# Designing an antibody Fv against the methicillin resistance regulatory protein MecI

Target sequence, MecI from Bacillota: MLELTNTEQVIMKCIWEIGDNVAVADLLERLKTEYGKEYARTTISVFMSYLRDKGYVTYEKRSHAYVYKPLISEQDYQKELMKRYQKTSFSGSAVEFIRAYLDSQELTAEDLEAIRELVEKKQQEVK

Starting Fv, with heavy (H:) and light (L:) chains each numbered sequentially: VH: EVQLVESGGGLVQPGGSLRLSCAASEITLKGALLRWVRQAPGKGLEWVSDIDPFGDTYYADSVKGRFSISRDNSKNTMYLQMSDLRAEDTAVYYCARIGVIDDVIYSVWGQGTTVTVSS VL: DIQMTQSPASLSASVGDRVTISCQASQDIEKFVNWYQHKPGRAPKLLIFDSNKLQTGVPSRFSGSGSGTHFTLTISSLQPEDIATYYCLQEYDYSPTFGGGTKVEIK

Modelled complex:
Amino acid sequence: MLELTNTEQVIMKCIWEIGDNVAVADLLERLKTEYGKEYARTTISVFMSYLRDKGYVTYEKRSHAYVYKPLISEQDYQKELMKRYQKTSFSGSAVEFIRAYLDSQELTAEDLEAIRELVEKKQQEVK
Amino acid sequence: EVQLVESGGGLVQPGGSLRLSCAASEITLKGALLRWVRQAPGKGLEWVSDIDPFGDTYYADSVKGRFSISRDNSKNTMYLQMSDLRAEDTAVYYCARIGVIDDVIYSVWGQGTTVTVSS
Amino acid sequence: DIQMTQSPASLSASVGDRVTISCQASQDIEKFVNWYQHKPGRAPKLLIFDSNKLQTGVPSRFSGSGSGTHFTLTISSLQPEDIATYYCLQEYDYSPTFGGGTKVEIK
């Protein structure tokens, strides 16, 4: 899975939020209203060609407009991103990755309780 | 050095045809918007045609139905096929590559090729 | 088609003067105006994109502003090498259009 630039990540975030059948006009409006990114239609076409070449989207032309859809789900993208970070920065250790995250965050007691429940649920699945 | 080089201009009679080429070196045309712009003698710049990275083509009303833009990514070249040429098509024709990196638009332009339509 | 009305058609100014060129769109085009400099015998050169973003390598005396229907290009201190014709180009839709151009000369 090829890496995304920061701009490409914002564009994919919008696509994942819209879902299937992403029209250029809806993408541009969401980028503007939710992320403060204003792109000309021709500029977005260039970005979309990059995302297609990286395997993140496919497209159809319907009448006079392109319609896009994601080929990689946001969840799968995030899993791969986390696996890479764990391998490259923490020697593949899940415990060291989690330790670094917990040490770097100002978590509330509510956050910690929620994390504890996620760990318990995961433990039940490993059985 | 990054360069676009136009070729194929010349003298042609009204009703004739010409094919302009725009060859790129040290930069790929793939993934970019490609554009033709012209300037008639004593006039300003006029947009002529675009071809987007997906192969869709767009034309100014003044050339629609007579001109055809195309790209050949394997030859790193763009073309403008001009047919049914008229005196008002006399101009210097520029090709351009429009790309984007991290929200910055980059344009590369050729130096132009001259088309003269005269009897 | 979206029409771009550019003014003035020509101007003369002295070295060091502040120069302002205007472009009016026939409809709201958000910020999607680019400004080009064109000198005889040379390729057009992109100065400003998306109304106010300065292109790499362009001197900081060039600036742009505007949104909606009215846009300006400003040269804060005119230099001899700025003699050229300047064009706005709308890129709001798939049929870009140039303004008529402004020829800038030095007195």

All structures and outcomes here come from computational prediction, and none has been tested experimentally.

## Asp at H:54, Tyr at L:32

With aspartate in place of H:Phe54 and tyrosine in place of L:Phe32, the mutant is predicted to bind far worse than the start. H:Phe54, in CDR-H2, lies between a target helix (Ser45, Met48, Ser49, Arg52) and the strand residues Tyr59 and Tyr66. L:Phe32, in CDR-L1, covers the target's Glu38–Ala40 loop. The mutant has no reliable pose, but a charged carboxylate probably replaces the H:54 ring poorly.

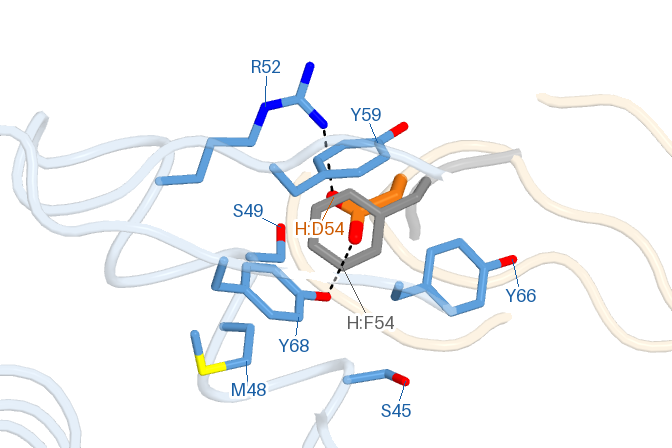
Aspartate in place of H:Phe54 near Met48, Arg52 and Tyr66, with the old side chain gray, the new one orange and target residues blue. Here and below, any dashes link polar atoms that lie close in one sampled model; the text counts only contacts that most of the models share.

## Ser at H:33, Glu at H:56

Serine in place of H:Leu33 and glutamate in place of H:Asp56 give a predicted gain and become the running best. Leucine rests on the target's Thr42, which serine only grazes. Glutamate keeps aspartate's salt bridge to Lys61 and its packing on Tyr66, but loses the hydrogen bond to that tyrosine. These contacts do not explain the gain.

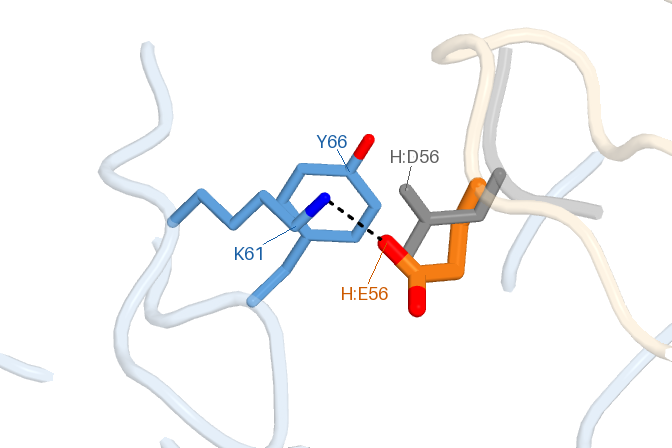
Glutamate in place of H:Asp56, with Lys61 and Tyr66.

## Met at H:31, Asp at H:54

Methionine in place of H:Gly31, with aspartate in place of H:Phe54, brings a large predicted loss. The glycine, in CDR-H1, hydrogen-bonds through its backbone to the target's Ser49. No trustworthy pose emerges, and the aspartate shared with the first mutant is a suspect.

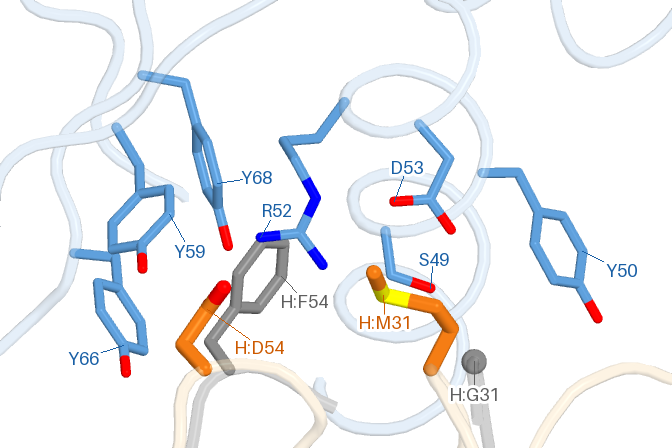
Aspartate in place of H:Phe54 and methionine in place of H:Gly31, overlaid on the earlier pose near Ser49, Arg52 and Tyr66.

## Tyr at H:54, Asn at H:56

With tyrosine in place of H:Phe54 and asparagine in place of H:Glu56, the modelled interaction gets much weaker. The pose is too uncertain to read. Tyrosine's hydroxyl may not fit the ring's site, and neutral asparagine cannot form a salt bridge with the target's Lys61.

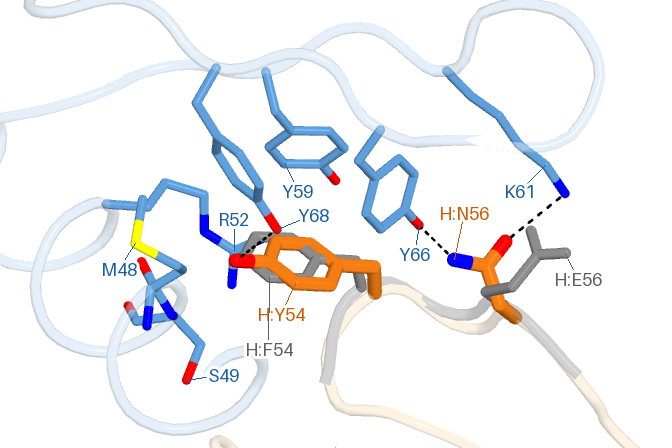
Tyrosine in place of H:Phe54 and asparagine in place of H:Glu56, with Met48, Lys61 and Tyr66.

## Ser at H:52, Tyr at H:103

Serine in place of H:Asp52 and tyrosine in place of H:Asp103 have a strongly negative predicted effect, leaving no dependable pose. H:Asp52 only brushes the target, whereas H:Asp103, in CDR-H3, hydrogen-bonds to Thr7 and Tyr39 and pairs with Lys37. Losing that carboxylate is the likelier cause.

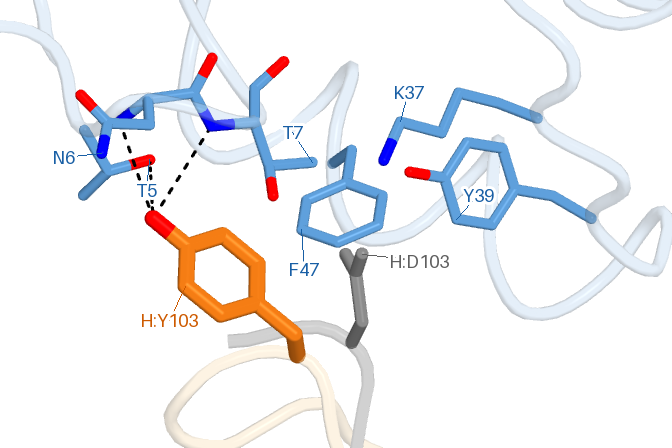
Tyrosine in place of H:Asp103, with Thr7, Lys37 and Tyr39.

## Met at H:31, Ala at L:32

The mutant with methionine in place of H:Gly31 and alanine in place of L:Phe32 is predicted to bind much worse. Methionine keeps the backbone bond to the target's Ser49 and adds packing on Ser49, Tyr50 and Asp53. Alanine, however, reaches only Ala40, and H:Asp103 loses its bonds to Lys37 and Tyr39. Uncovering this target loop may cost more than methionine adds.

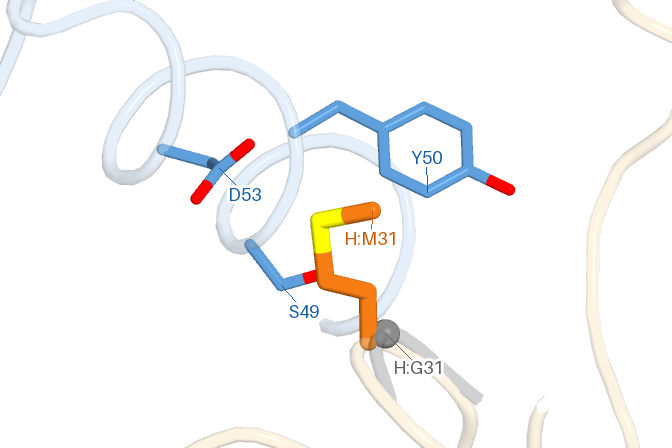
Methionine in place of H:Gly31, with Ser49, Tyr50 and Asp53.

## Ile at H:54, Val at L:91

Isoleucine in place of H:Phe54 and valine in place of L:Glu91 weaken the modelled interaction. Position L:91 hardly meets the target either way. Isoleucine keeps Tyr59 and Tyr66 but loses the target helix, suggesting that a hydrophobic side chain also needs the ring's reach.

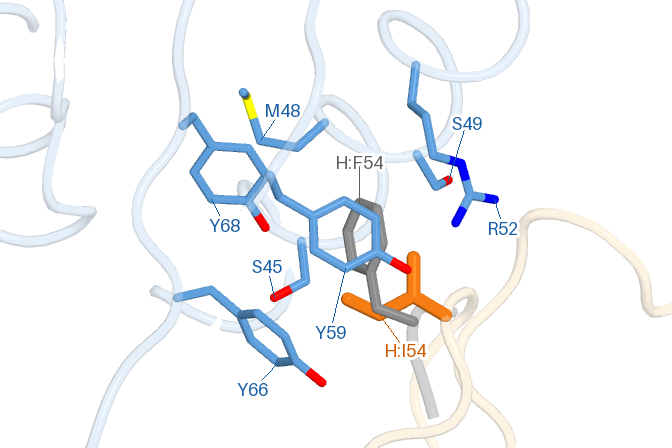
Isoleucine in place of H:Phe54, with Met48, Arg52, Tyr59 and Tyr66.

## Phe at H:58, Leu at L:32

Phenylalanine in place of H:Tyr58 and leucine in place of L:Phe32 are predicted to improve binding, making a new running best. Where tyrosine has no steady contact, phenylalanine packs on the target's Arg41, a good partner for an aromatic face. Leucine gives up Glu38 but keeps Tyr39 and Ala40. H:Ser33 now hydrogen-bonds to the Thr42 backbone, while H:Glu56 loses its salt bridge. Either substitution could drive the gain.

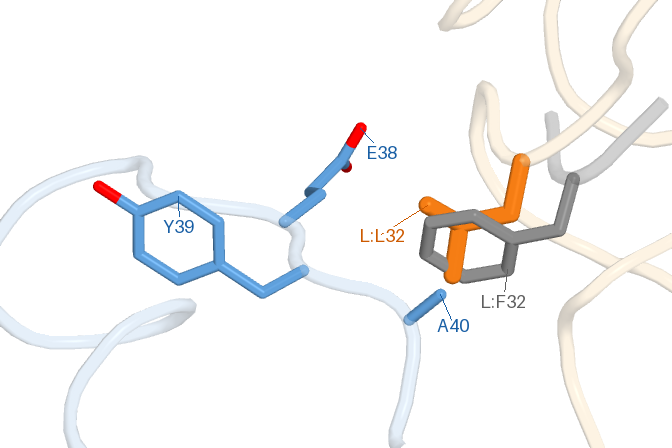
Leucine in place of L:Phe32, with Glu38, Tyr39 and Ala40.

## Glu at H:50, Tyr at H:100

Glutamate in place of H:Asp50 and tyrosine in place of H:Val100 yield a predicted loss. Both acids only skim the target's Thr42. Tyrosine preserves valine's packing on Thr43, Val46 and Phe47 and its backbone bond to Tyr50, and adds a hydrogen bond to Thr43. Yet H:Ser33 and H:Ile98 lose their hold on Thr42, perhaps because the larger side chains shift the fit.

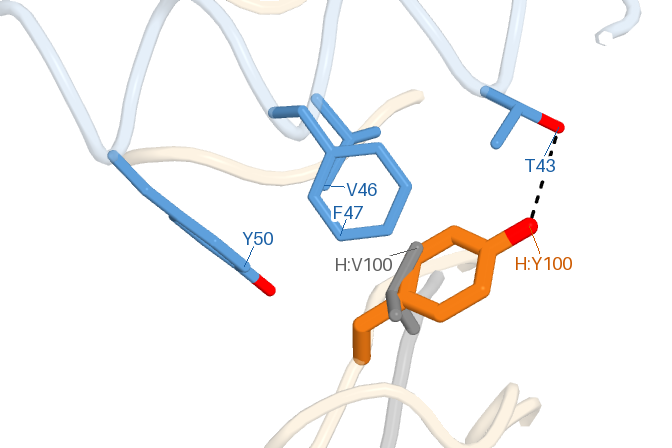
Tyrosine in place of H:Val100, with Thr43, Val46, Phe47 and Tyr50.

## Asp at H:58, Arg at L:30

For aspartate in place of H:Phe58 and arginine in place of L:Glu30, the predicted effect is negative. Aspartate loses the ring's contact with the target's Arg41, despite its complementary charge. Arginine trades a salt bridge with Lys32 for one with Glu29 and sits near Lys32's positive charge. Lost packing and repulsion could both contribute.

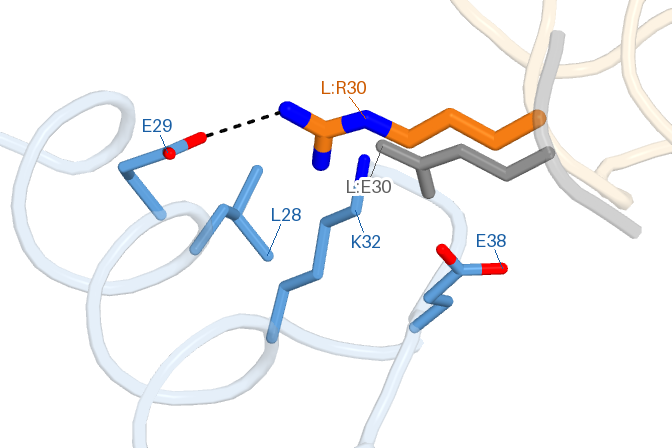
Arginine in place of L:Glu30, with Glu29, Lys32 and Glu38.

## Arg at H:53, Tyr at H:54

With arginine in place of H:Pro53 and tyrosine in place of H:Phe54, predicted binding falls sharply, and the pose is unreliable. Proline sits against the target's Ser45, Val46 and Ser49, where arginine may be too bulky. Tyrosine at H:54 has now accompanied two large predicted losses, though never alone.

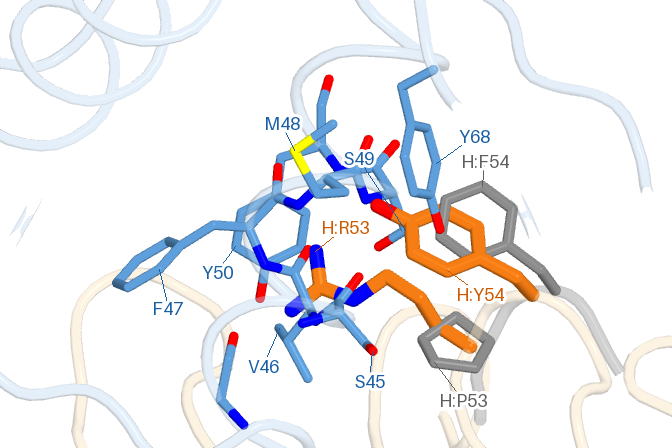
Arginine in place of H:Pro53 and tyrosine in place of H:Phe54, overlaid on the earlier pose near Ser45, Val46 and Ser49.

## Asn at H:31, Thr at H:99

Asparagine in place of H:Gly31 and threonine in place of H:Gly99 strengthen the modelled interaction, and this mutant becomes the running best. Beyond glycine's bond to the target's Ser49, asparagine also hydrogen-bonds to Asp53 and packs on Tyr50. An amide suits this polar stretch of helix because it both donates and accepts hydrogen bonds. H:Lys30 gains a salt bridge to Asp53. Threonine makes only glancing contact with Val46 and Tyr50, but might help by stiffening CDR-H3.

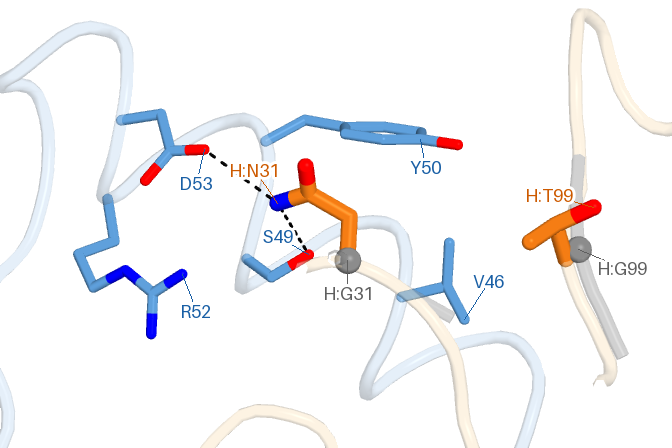
Asparagine in place of H:Gly31 and threonine in place of H:Gly99, with Val46, Ser49, Tyr50 and Asp53.

## His at H:98, Asn at L:30

Histidine in place of H:Ile98 and asparagine in place of L:Glu30 leave predicted binding about the same, so the running best stands. Histidine turns a marginal contact into packing on the target's Thr42 and a hydrogen bond to Thr43. Asparagine swaps the Lys32 salt bridge for a hydrogen bond and removes the like charge beside Glu38. These effects may be small or may cancel.

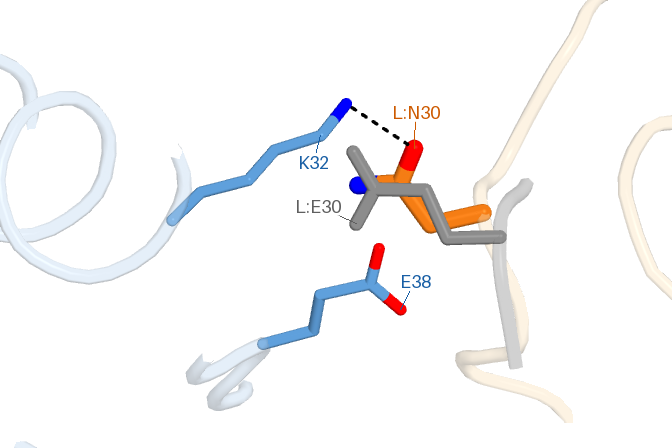
Asparagine in place of L:Glu30, with Lys32 and Glu38.

## Gln at H:58, Trp at H:103

A large predicted loss follows from glutamine in place of H:Phe58 and tryptophan in place of H:Asp103. Tryptophan keeps a hydrogen bond to the target's Thr7 and reaches Ile11 and Phe47, but loses the Lys37 salt bridge and the Tyr39 hydrogen bond. Glutamine lets go of Arg41, and H:Asp50 loses its salt bridge to that arginine. Extra hydrophobic contact apparently cannot offset these losses.

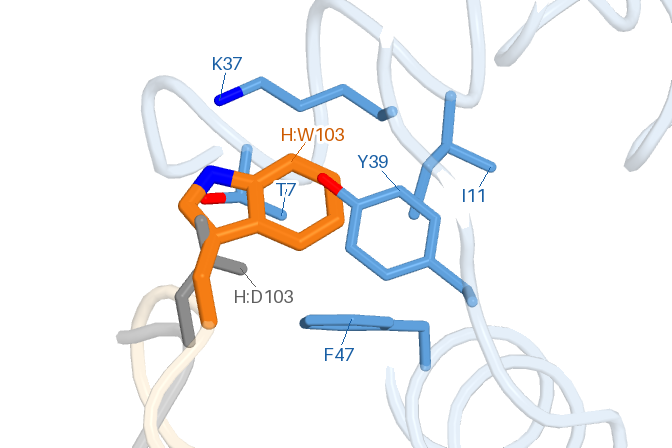
Tryptophan in place of H:Asp103, with Thr7, Ile11, Lys37, Tyr39 and Phe47.

## Leu at H:50, Gly at H:54

Leucine in place of H:Asp50 and glycine in place of H:Phe54 are predicted to bind worse. Leucine packs on the target's Thr42 instead of pairing with Arg41, and H:Ser33 loses its Thr42 contacts. Glycine leaves the ring's site nearly empty. The predicted loss is milder than with aspartate or tyrosine at H:54, hinting that a mismatched polar group costs more than a gap, although the accompanying substitutions differ.

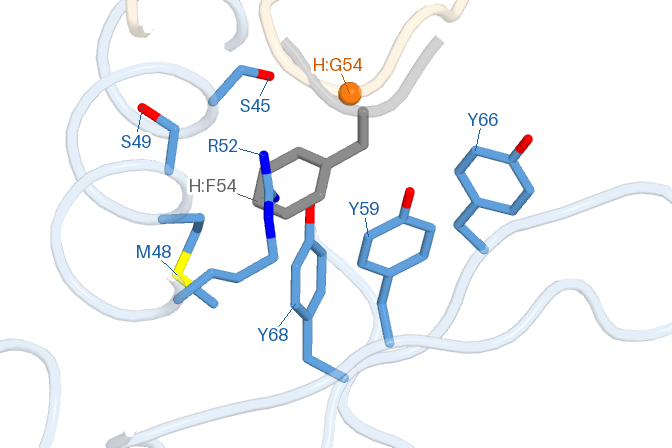
Glycine in place of H:Phe54, with Met48, Arg52, Tyr59 and Tyr66.

## What MecI wants from a binder

The best design overall carries H:Asn31, H:Ser33, H:Glu56, H:Phe58, H:Thr99 and L:Leu32, and is predicted to bind far better than the start.

Final sequence: VH: EVQLVESGGGLVQPGGSLRLSCAASEITLKNASLRWVRQAPGKGLEWVSDIDPFGETFYADSVKGRFSISRDNSKNTMYLQMSDLRAEDTAVYYCARITVIDDVIYSVWGQGTTVTVSS VL: DIQMTQSPASLSASVGDRVTISCQASQDIEKLVNWYQHKPGRAPKLLIFDSNKLQTGVPSRFSGSGSGTHFTLTISSLQPEDIATYYCLQEYDYSPTFGGGTKVEIK

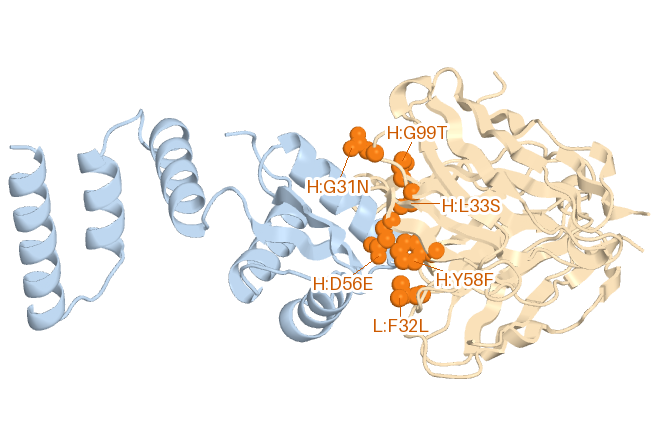
The final complex, with the target pale blue, the binder pale orange and side chains that differ from the start as orange spheres.

The predictions favor phenylalanine at H:54, spanning the target's Met48, Arg52, Tyr59 and Tyr66, and aspartate at H:103, meeting Thr7, Lys37 and Tyr39. Along the target helix, they favor compact H:Pro53 and H:Val100, a small hydroxyl at H:33 for Thr42, and H:Asn31 with H:Lys30 for Asp53. The target's Arg41 suits phenylalanine at H:58 together with aspartate at H:50, while leucine at L:32 is enough to cover Tyr39. H:98 and L:30 appear more tolerant.

The predictions argue against replacing H:Phe54, especially with aspartate or tyrosine, and against aromatics at H:103, polar residues at H:58, alanine at L:32 and added bulk at H:53 or H:100. Because every mutant pairs two substitutions, each of these preferences remains an inference.